Client: The target is a sensor histidine kinase from Actinomycetes, with this sequence: MLGLLRETGEPSVAAPQRTLSDLDELIADTRSAGTSVRSRSRGSLDTLPAVVSREGYRIVQEGLTNAARHGHGPVTVRVDVSPDGLEIELINAVARSASGGAAAPGGGRGLIGMRERVLLLGGRVTAGVDGEVWRVRVRLPIGADG

My starting minibinder is: MRYYAEEGDEIVLDLNVDVVEEDGETYYDVYDVETENTLRMTEEQFEHFLANPSVFFLLVKED

In silico complex, binder last:
């Protein structure tokens, strides 16, 4: 009597979604494409809930893409994990000479949707001029008890 | 010039922009009403900023 073995997995039409465990690779790729990036992370990224880690990655990815497209000079990315939550800062200094990019292909609809998802997760987004830089700050709660 | 973003009925970003000529160059001084800080942009930087003013916000110009 011979049992039928399942050897092949399901065909996959989607790549695995990236998380903040892939942050270093994202930064390296962005630098290789010509964008000056300073990055710092604190706390254990491995402790983040999966949904928070995926959204954090997308926030950084979209922020770096925006900075590269607009030529705002060096971008600083800070990622901090604490018991209070995940905090991401995207900081752009004004560049003396812009390296212009192509016109935006799809506008900002994805970015607006990202803010809505941050709010659905109970997070908060603020932005403004801070000293001589443009700062965006995102906080996503990770409360163990809710 | 004034640019702002709203969330519901609340203003969450409020910018006053002045055009300044210095040393034969045109600059745009973007004043953040809430933080009381100014960020100077070249014309090209300002055009790009308005097209995609931030990762998360869509600015509305007040006439």
């Amino acid at each position: 009597m011979l049992g039928l073995l399942r050897e092949t997995g399901e065909p996959s039409v989607a790549a695995p979604q990236r998380t903040l465990s892939d942050l270093d690779e994202l930064i390296a790729d962005t630098r290789s494409a010509g964008t000056s990036v300073r990055s710092r992370s604190r706390g254990s990224l491995d402790t983040l809930p999966a949904v928070v880690s995926r959204e954090g990655y997308r926030i950084v990815q979209e922020g770096l893409t925006n900075a590269a497209r607009h030529g705002h000079g060096p971008v600083t990315v800070r990622v901090d994990v604490s018991p209070d939550g995940l905090e991401i800062e995207l900081i752009n200094a004004v560049a003396r000479s812009a390296s212009g990019g192509a016109a935006a292909p799809g506008g900002g609809r994805g970015l607006i949707g990202m803010r809505e998802r941050v709010l659905l997760l109970g997070g908060r987004v603020t932005a403004g001029v801070d000293g001589e830089v443009w700062r965006v700050r995102v906080r996503l709660p990770i409360g163990a008890d809710g | 010039m004034r640019y702002y973003a709203e969330e519901g009925d609340e203003i969450v970003l409020d910018l006053n922009v002045d055009v300044v000529e210095e040393d034969g160059e045109t600059y745009y001084d973007v004043y953040d009403v809430e933080t009381e800080n100014t960020l100077r942009m070249t014309e090209e930087q300002f055009e790009h900023f308005l097209a995609n003013p931030s990762v998360f916000f869509l600015l509305v110009k007040e006439d």

Consultant: Every structure and binding outcome here is computed from models of the complex, not measured.

Client: In the binder, does L13->Y + T35->L + P53->T help or hurt?

Consultant: It is predicted to hurt badly. In the starting design, strand residue L13 rests against target W134, helix residue P53 grazes that same tryptophan, and loop residue T35 hydrogen-bonds to the backbone of target V129. The mutant has no reliable docked position, so its contacts cannot tell us which substitution is responsible. The starting sequence remains the working design.

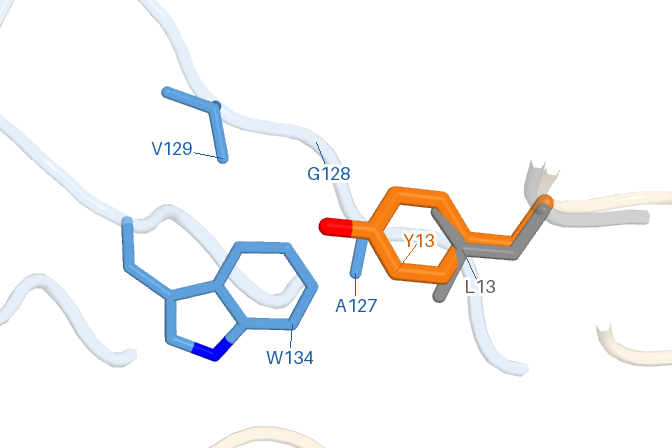
L13->Y near target A127, V129 and W134, with the old side chain gray, the new one orange and target residues blue. The close-ups each come from a single predicted structure, whose polar contacts are dashed; the description keeps to bonds found in a majority of the models.

Client: Can you tell me whether E44->K + P53->M + V55->I improves or worsens binding?

Consultant: It improves predicted binding and becomes the working design. All three sit in the binder's helix. M53 packs against target A127 and W134, where proline made little contact. I55 keeps valine's contact with target N66 and adds E62 and M114. Position 44 stays peripheral, brushing target A103 instead of G100.

The binder also shifts: its L13 moves from target W134 to A127, its H48 meets W134, and its N37 trades target V129 for a hydrogen bond to D130. The larger nonpolar side chains plausibly fill the interface better, but no single substitution can take the credit.

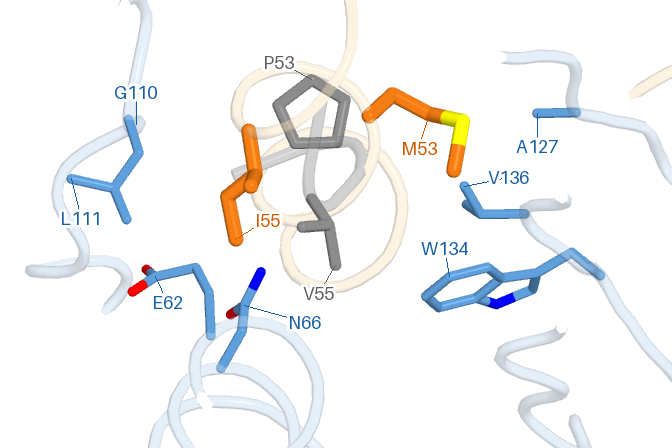
V55->I and P53->M with target E62, N66, A127 and W134.

Client: Is binding impaired by M41->W?

Consultant: Yes, severely, in the prediction. M41, on the binder's fourth strand, only skims target V94 and W134. That might suggest spare room, but with tryptophan the complex cannot be modelled with confidence. A rigid double ring may not fit where a flexible methionine does. M41 stays.

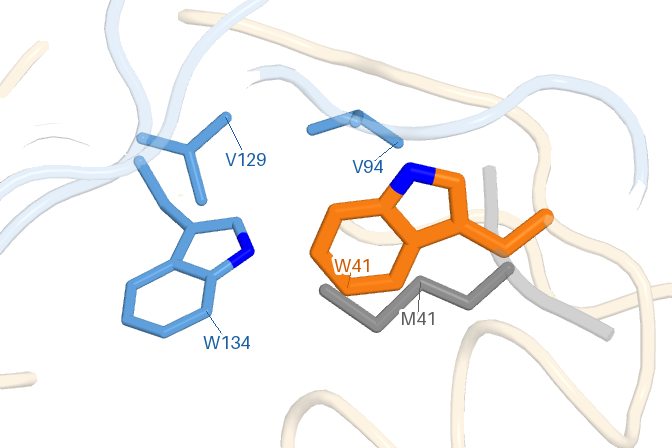
M41->W beside target V94, V129 and W134.

Client: Does Q45->D give stronger binding than the working design?

Consultant: Yes, stronger binding is predicted, so D45 is carried forward. Like glutamine, this helix aspartate touches target V94 and hydrogen-bonds to the backbone of A95. It adds a hydrogen bond to target H72, and a short carboxylate is a plausible partner for that histidine. Elsewhere, binder N37, M41 and H48 gain packing against target V129, W134 and N92, respectively.

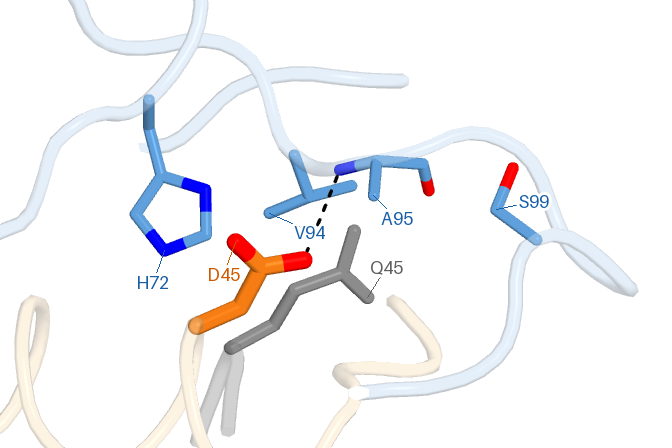
Q45->D with target H72, V94 and A95.

Client: I'm deciding whether to order the E7->D mutant. Does it bind better or worse than the working design?

Consultant: Neither; predicted binding is about the same. E7, on the binder's first strand, lies against target L119, whereas aspartate forms salt bridges with target R115 and R124. Exposed charge pairs often gain little over contact with water, which may apply here. E7 stays.

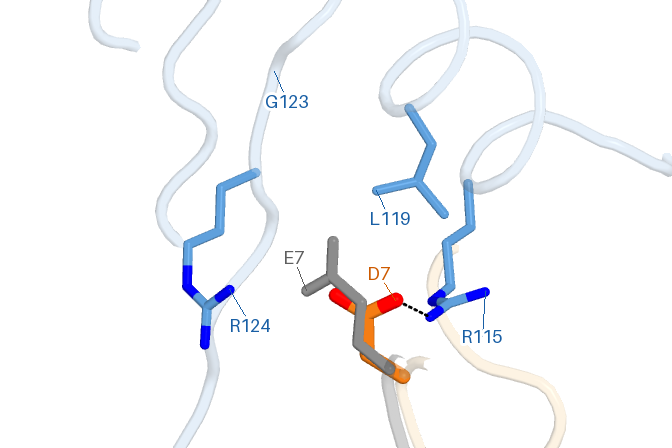
E7->D near target R115, L119 and R124.

Client: Does E25->V help or hurt?

Consultant: Neither, as modelled. E25, on the binder's third strand, has no consistent target contact, while valine reaches A98 in a target loop. Such a small nonpolar patch probably contributes little, and the substitution is not kept.

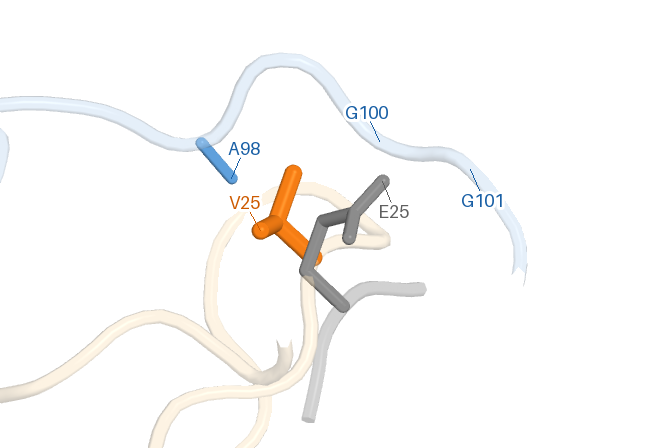
E25->V beside target A98, G100 and G101.

Client: Does L39->E improve or worsen binding?

Consultant: It is predicted to worsen it greatly. L39, on the binder's fourth strand, nestles among target V94, V129, E132 and V133. With glutamate, no dependable binding arrangement emerges. A negative charge would likely be costly between those valines and close to the target's own glutamate. L39 stays.

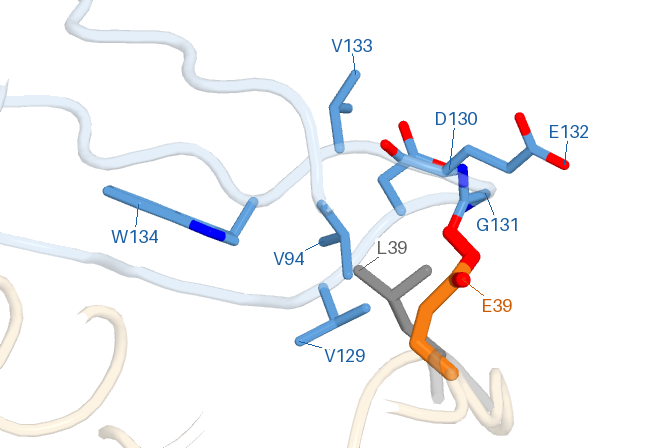
L39->E among target V94, V129, E132 and V133.

Client: Is binding impaired by N52->M?

Consultant: Not at all; predicted binding is enhanced, and this becomes the working design. Asparagine at this helix position touches target W134. Methionine keeps that contact and extends to G63 and N66 on a target helix. Glycine has no side chain, so it may leave a hollow that a long, flexible, nonpolar residue can fill. Binder T42 also gains contact with target S97.

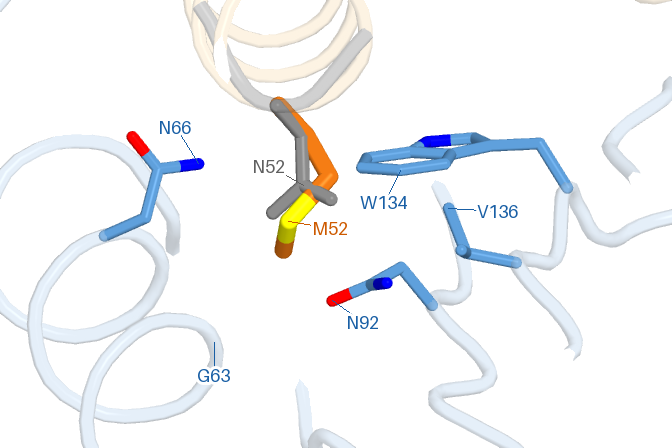
N52->M with target G63, N66 and W134.

Client: Does N37->R bring about stronger binding?

Consultant: No, computed binding matches the working design. N37, on the binder's fourth strand, rests on target V129, while arginine only brushes V129, D130 and G131. No salt bridge to target D130 appears despite the opposite charges. N37 is retained, though its packing seems dispensable.

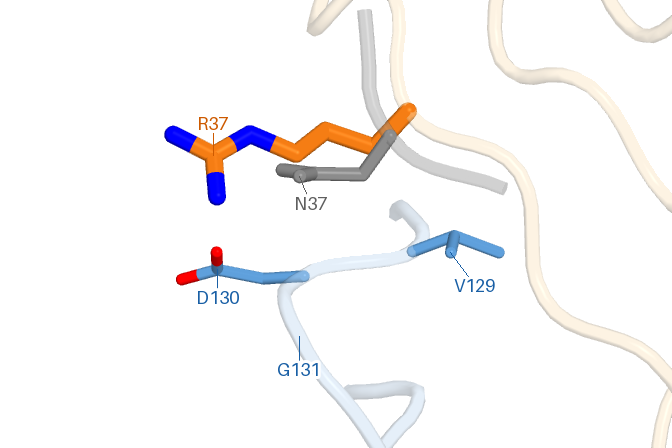
N37->R near target V129, D130 and G131.

Client: If I order F56->Y, should I expect better or worse binding?

Consultant: Worse; predicted binding drops sharply. F56, on the binder's helix, occupies a hydrophobic pocket formed by target I59, L90, M114, V125, V136 and V138. Tyrosine keeps those contacts and even hydrogen-bonds to the backbone of I59, so the contacts alone don't explain the loss. Burying the hydroxyl, or making room for it, may cost more than the bond repays. F56 stays.

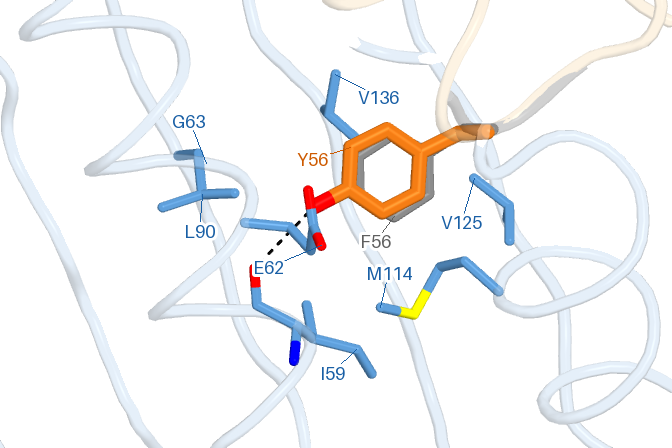
F56->Y among target I59, L90, M114, V125 and V136.

Client: Does E25->W + H48->I + M52->L help or hurt?

Consultant: It hurts predicted binding a great deal and is dropped. In the working design, helix residue H48 contacts target N66, A67, H70, G71, N92 and W134. Isoleucine packs only against target N66, R69 and H70, with a backbone hydrogen bond to N66. Binder L52 no longer reaches target G63, while position 25 touches target A98 with either side chain.

Binder T42, K44 and I55 also lose contact with target S97, H72 and N66, respectively. Poorer packing along the helix is a reasonable explanation, but the substitutions' effects cannot be separated.

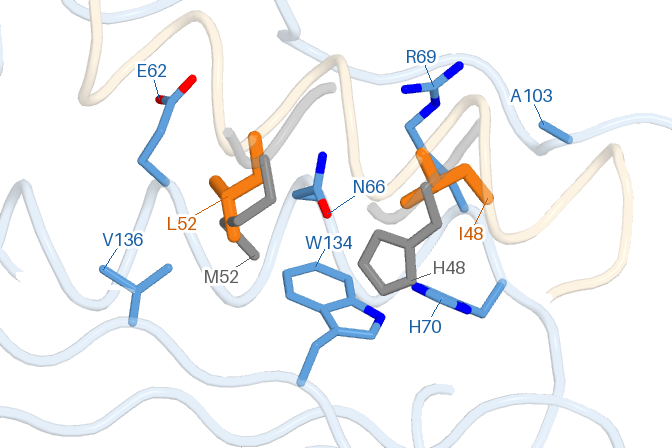
H48->I and M52->L with target N66, R69, H70 and W134.

Client: Can you tell me whether L39->F improves or worsens binding?

Consultant: It worsens it greatly in the model. Phenylalanine retains leucine's contacts with target V94, V129, E132 and W134 but loses V133. Binder N37 comes off target V129, and binder I55 off target E62. A new salt bridge from binder E10 to target R124 and packing of binder F49 on target V129 don't compensate. Shape seems to matter here as well as hydrophobicity, and leucine stays.

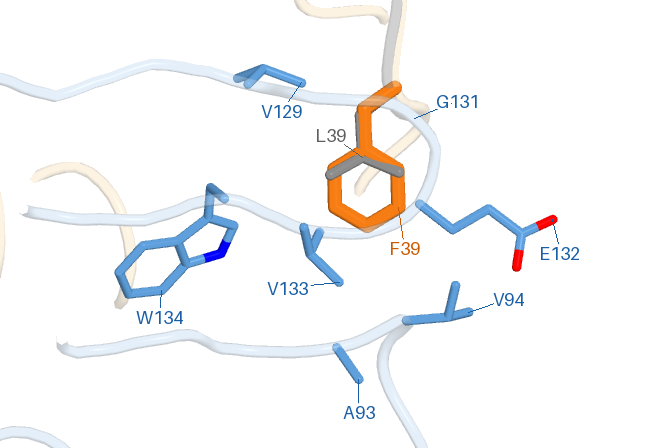
L39->F beside target V94, V129, V133 and W134.

Client: Is binding impaired by T35->L alone?

Consultant: No, it is predicted to be preserved. Leucine gives up threonine's hydrogen bond to the backbone of target V129 and lies against G128 and D130. Possibly in compensation, binder N37 gains hydrogen bonds to the target backbone at V129 and G131, and binder F49 meets V129. This points toward the other substitutions in the first mutant as the source of its trouble, although the surrounding design has since changed. The working design keeps T35.

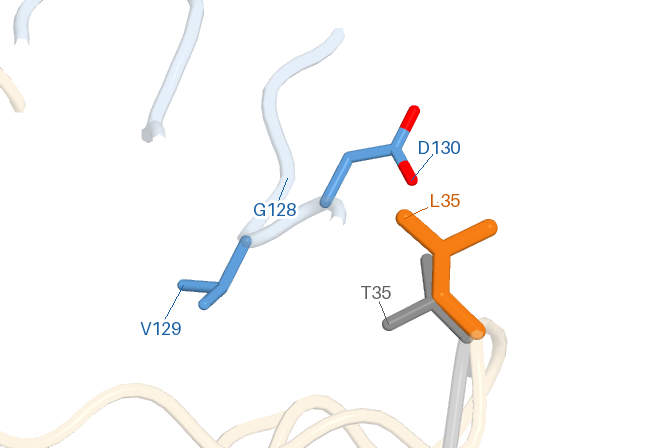
T35->L with target G128, V129 and D130.

Client: Does L39->H + F49->L + M52->L bring about stronger binding?

Consultant: No, predicted binding weakens drastically, and no credible docking emerges. In the working design, all three residues touch target W134, with L39 also against the target's valines and M52 reaching its G63 and N66. A more polar residue at 39 and shorter ones at 49 and 52 may undo that cluster, though their shares are unknown. None is kept.

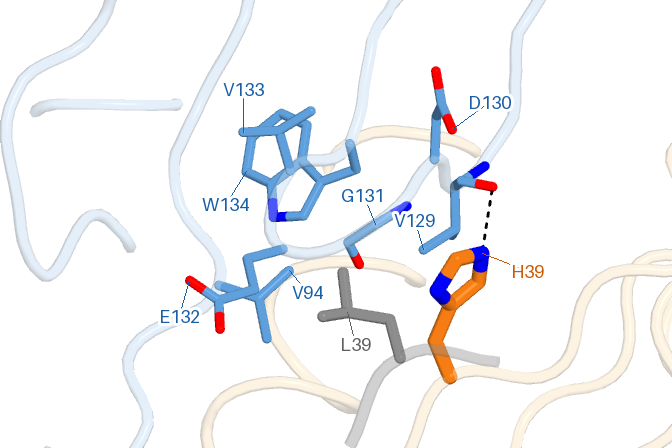
L39->H near target V94, V129, V133 and W134.

Client: I'm considering L39->R + M52->I + L58->D. Does it bind better or worse than the working design?

Consultant: Far worse, by prediction, so it is set aside. The mutant cannot be placed reliably, leaving only the old contacts to reason from. Arginine would bring charge among the target valines around binder L39, and isoleucine may lack M52's reach toward target G63. Binder loop residue L58 only grazes target R115. The result fits the earlier sensitivity of position 39 without isolating it.

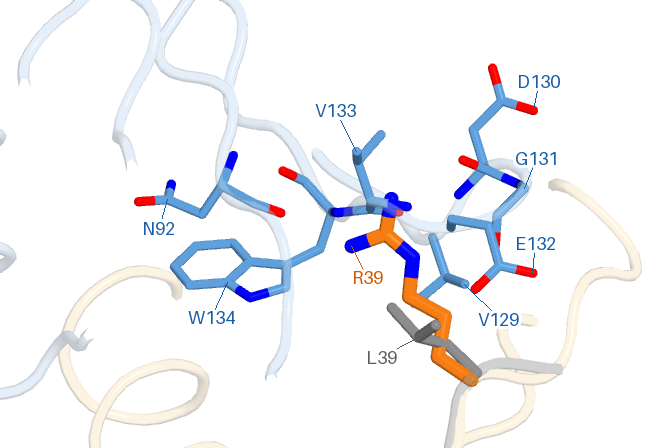
L39->R, laid onto the earlier design's pose, with target V129, E132, V133 and W134.

Client: Does H48->Y help or hurt?

Consultant: It is predicted to help, and it joins the working design. Tyrosine keeps histidine's packing with target N66, A67, H70, N92 and W134, exchanges G71 for H72, and adds a hydrogen bond to N92. This partly polar site seems to suit a larger ring with a hydroxyl, unlike the hydrophobic pocket around binder F56. Binder M52 also trades target N66 for L90, while binder K44 loses target H72.

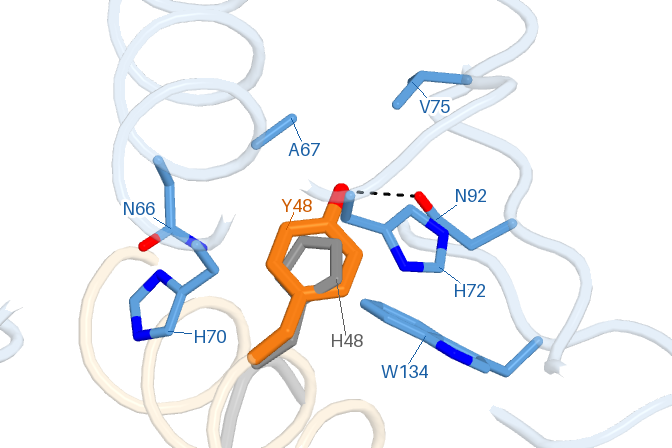
H48->Y among target N66, H70, H72, N92 and W134.

Client: Does Y27->R + D32->L + F56->W improve or worsen binding?

Consultant: It worsens predicted binding severely, with no trustworthy complex to inspect. On the binder's third strand, Y27 only skims target R96, S97 and A98, while D32 touches target V129 and hydrogen-bonds to its backbone. A leucine side chain cannot make such a bond, and tryptophan may overfill the pocket that holds binder F56. Any of the three could contribute, and none is kept.

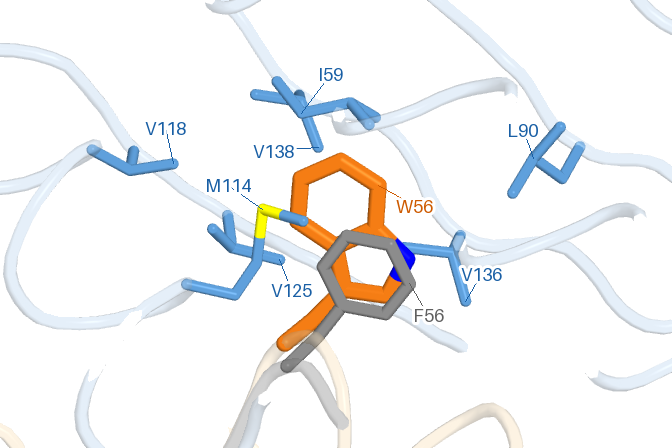
F56->W, laid onto the earlier design's pose, with target I59, L90, M114, V125 and V138.

Client: Which design is best overall?

Consultant: The one carrying E44->K + Q45->D + H48->Y + N52->M + P53->M + V55->I, which is confidently modelled and predicted to bind far better than the start. Its sequence is: MRYYAEEGDEIVLDLNVDVVEEDGETYYDVYDVETENTLRMTEKDFEYFLAMMSIFFLLVKED

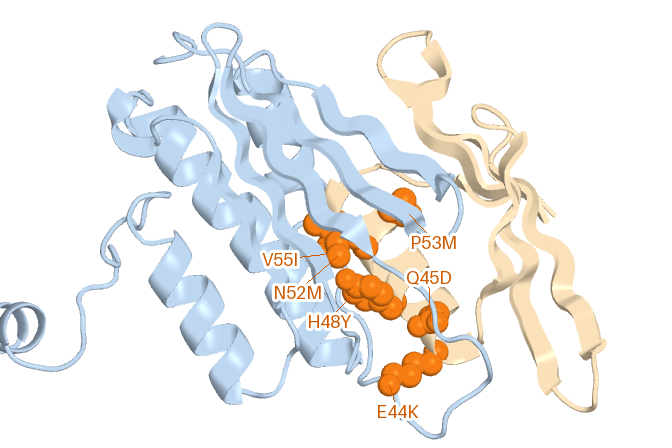
The whole final complex, with the target pale blue, the binder pale orange and side chains that differ from the start as orange spheres.

Client: What does this target want from a binder?

Consultant: The predictions favor closely fitted nonpolar side chains: phenylalanine at binder position 56 for the pocket around target I59 and M114, and leucine at binder 39 against target V94, V129 and V133. They also favor surrounding target W134, here with binder L39, M41, Y48, F49, M52 and M53.

On the binder's helix, single substitutions support methionine at 52 reaching target G63, tyrosine at 48 hydrogen-bonding to target N92, and aspartate at 45 hydrogen-bonding to target H72. Binder K44, M53 and I55 are supported only as a group. Binder positions 7, 25, 35 and 37 each tolerate a substitution without predicted benefit.

The predictions argue against charge or an aromatic ring at binder 39, tryptophan at 41, and even an added hydroxyl at 56. They favor keeping the hydrophobic sites snugly filled and placing polar groups where the target offers a polar side chain as a partner.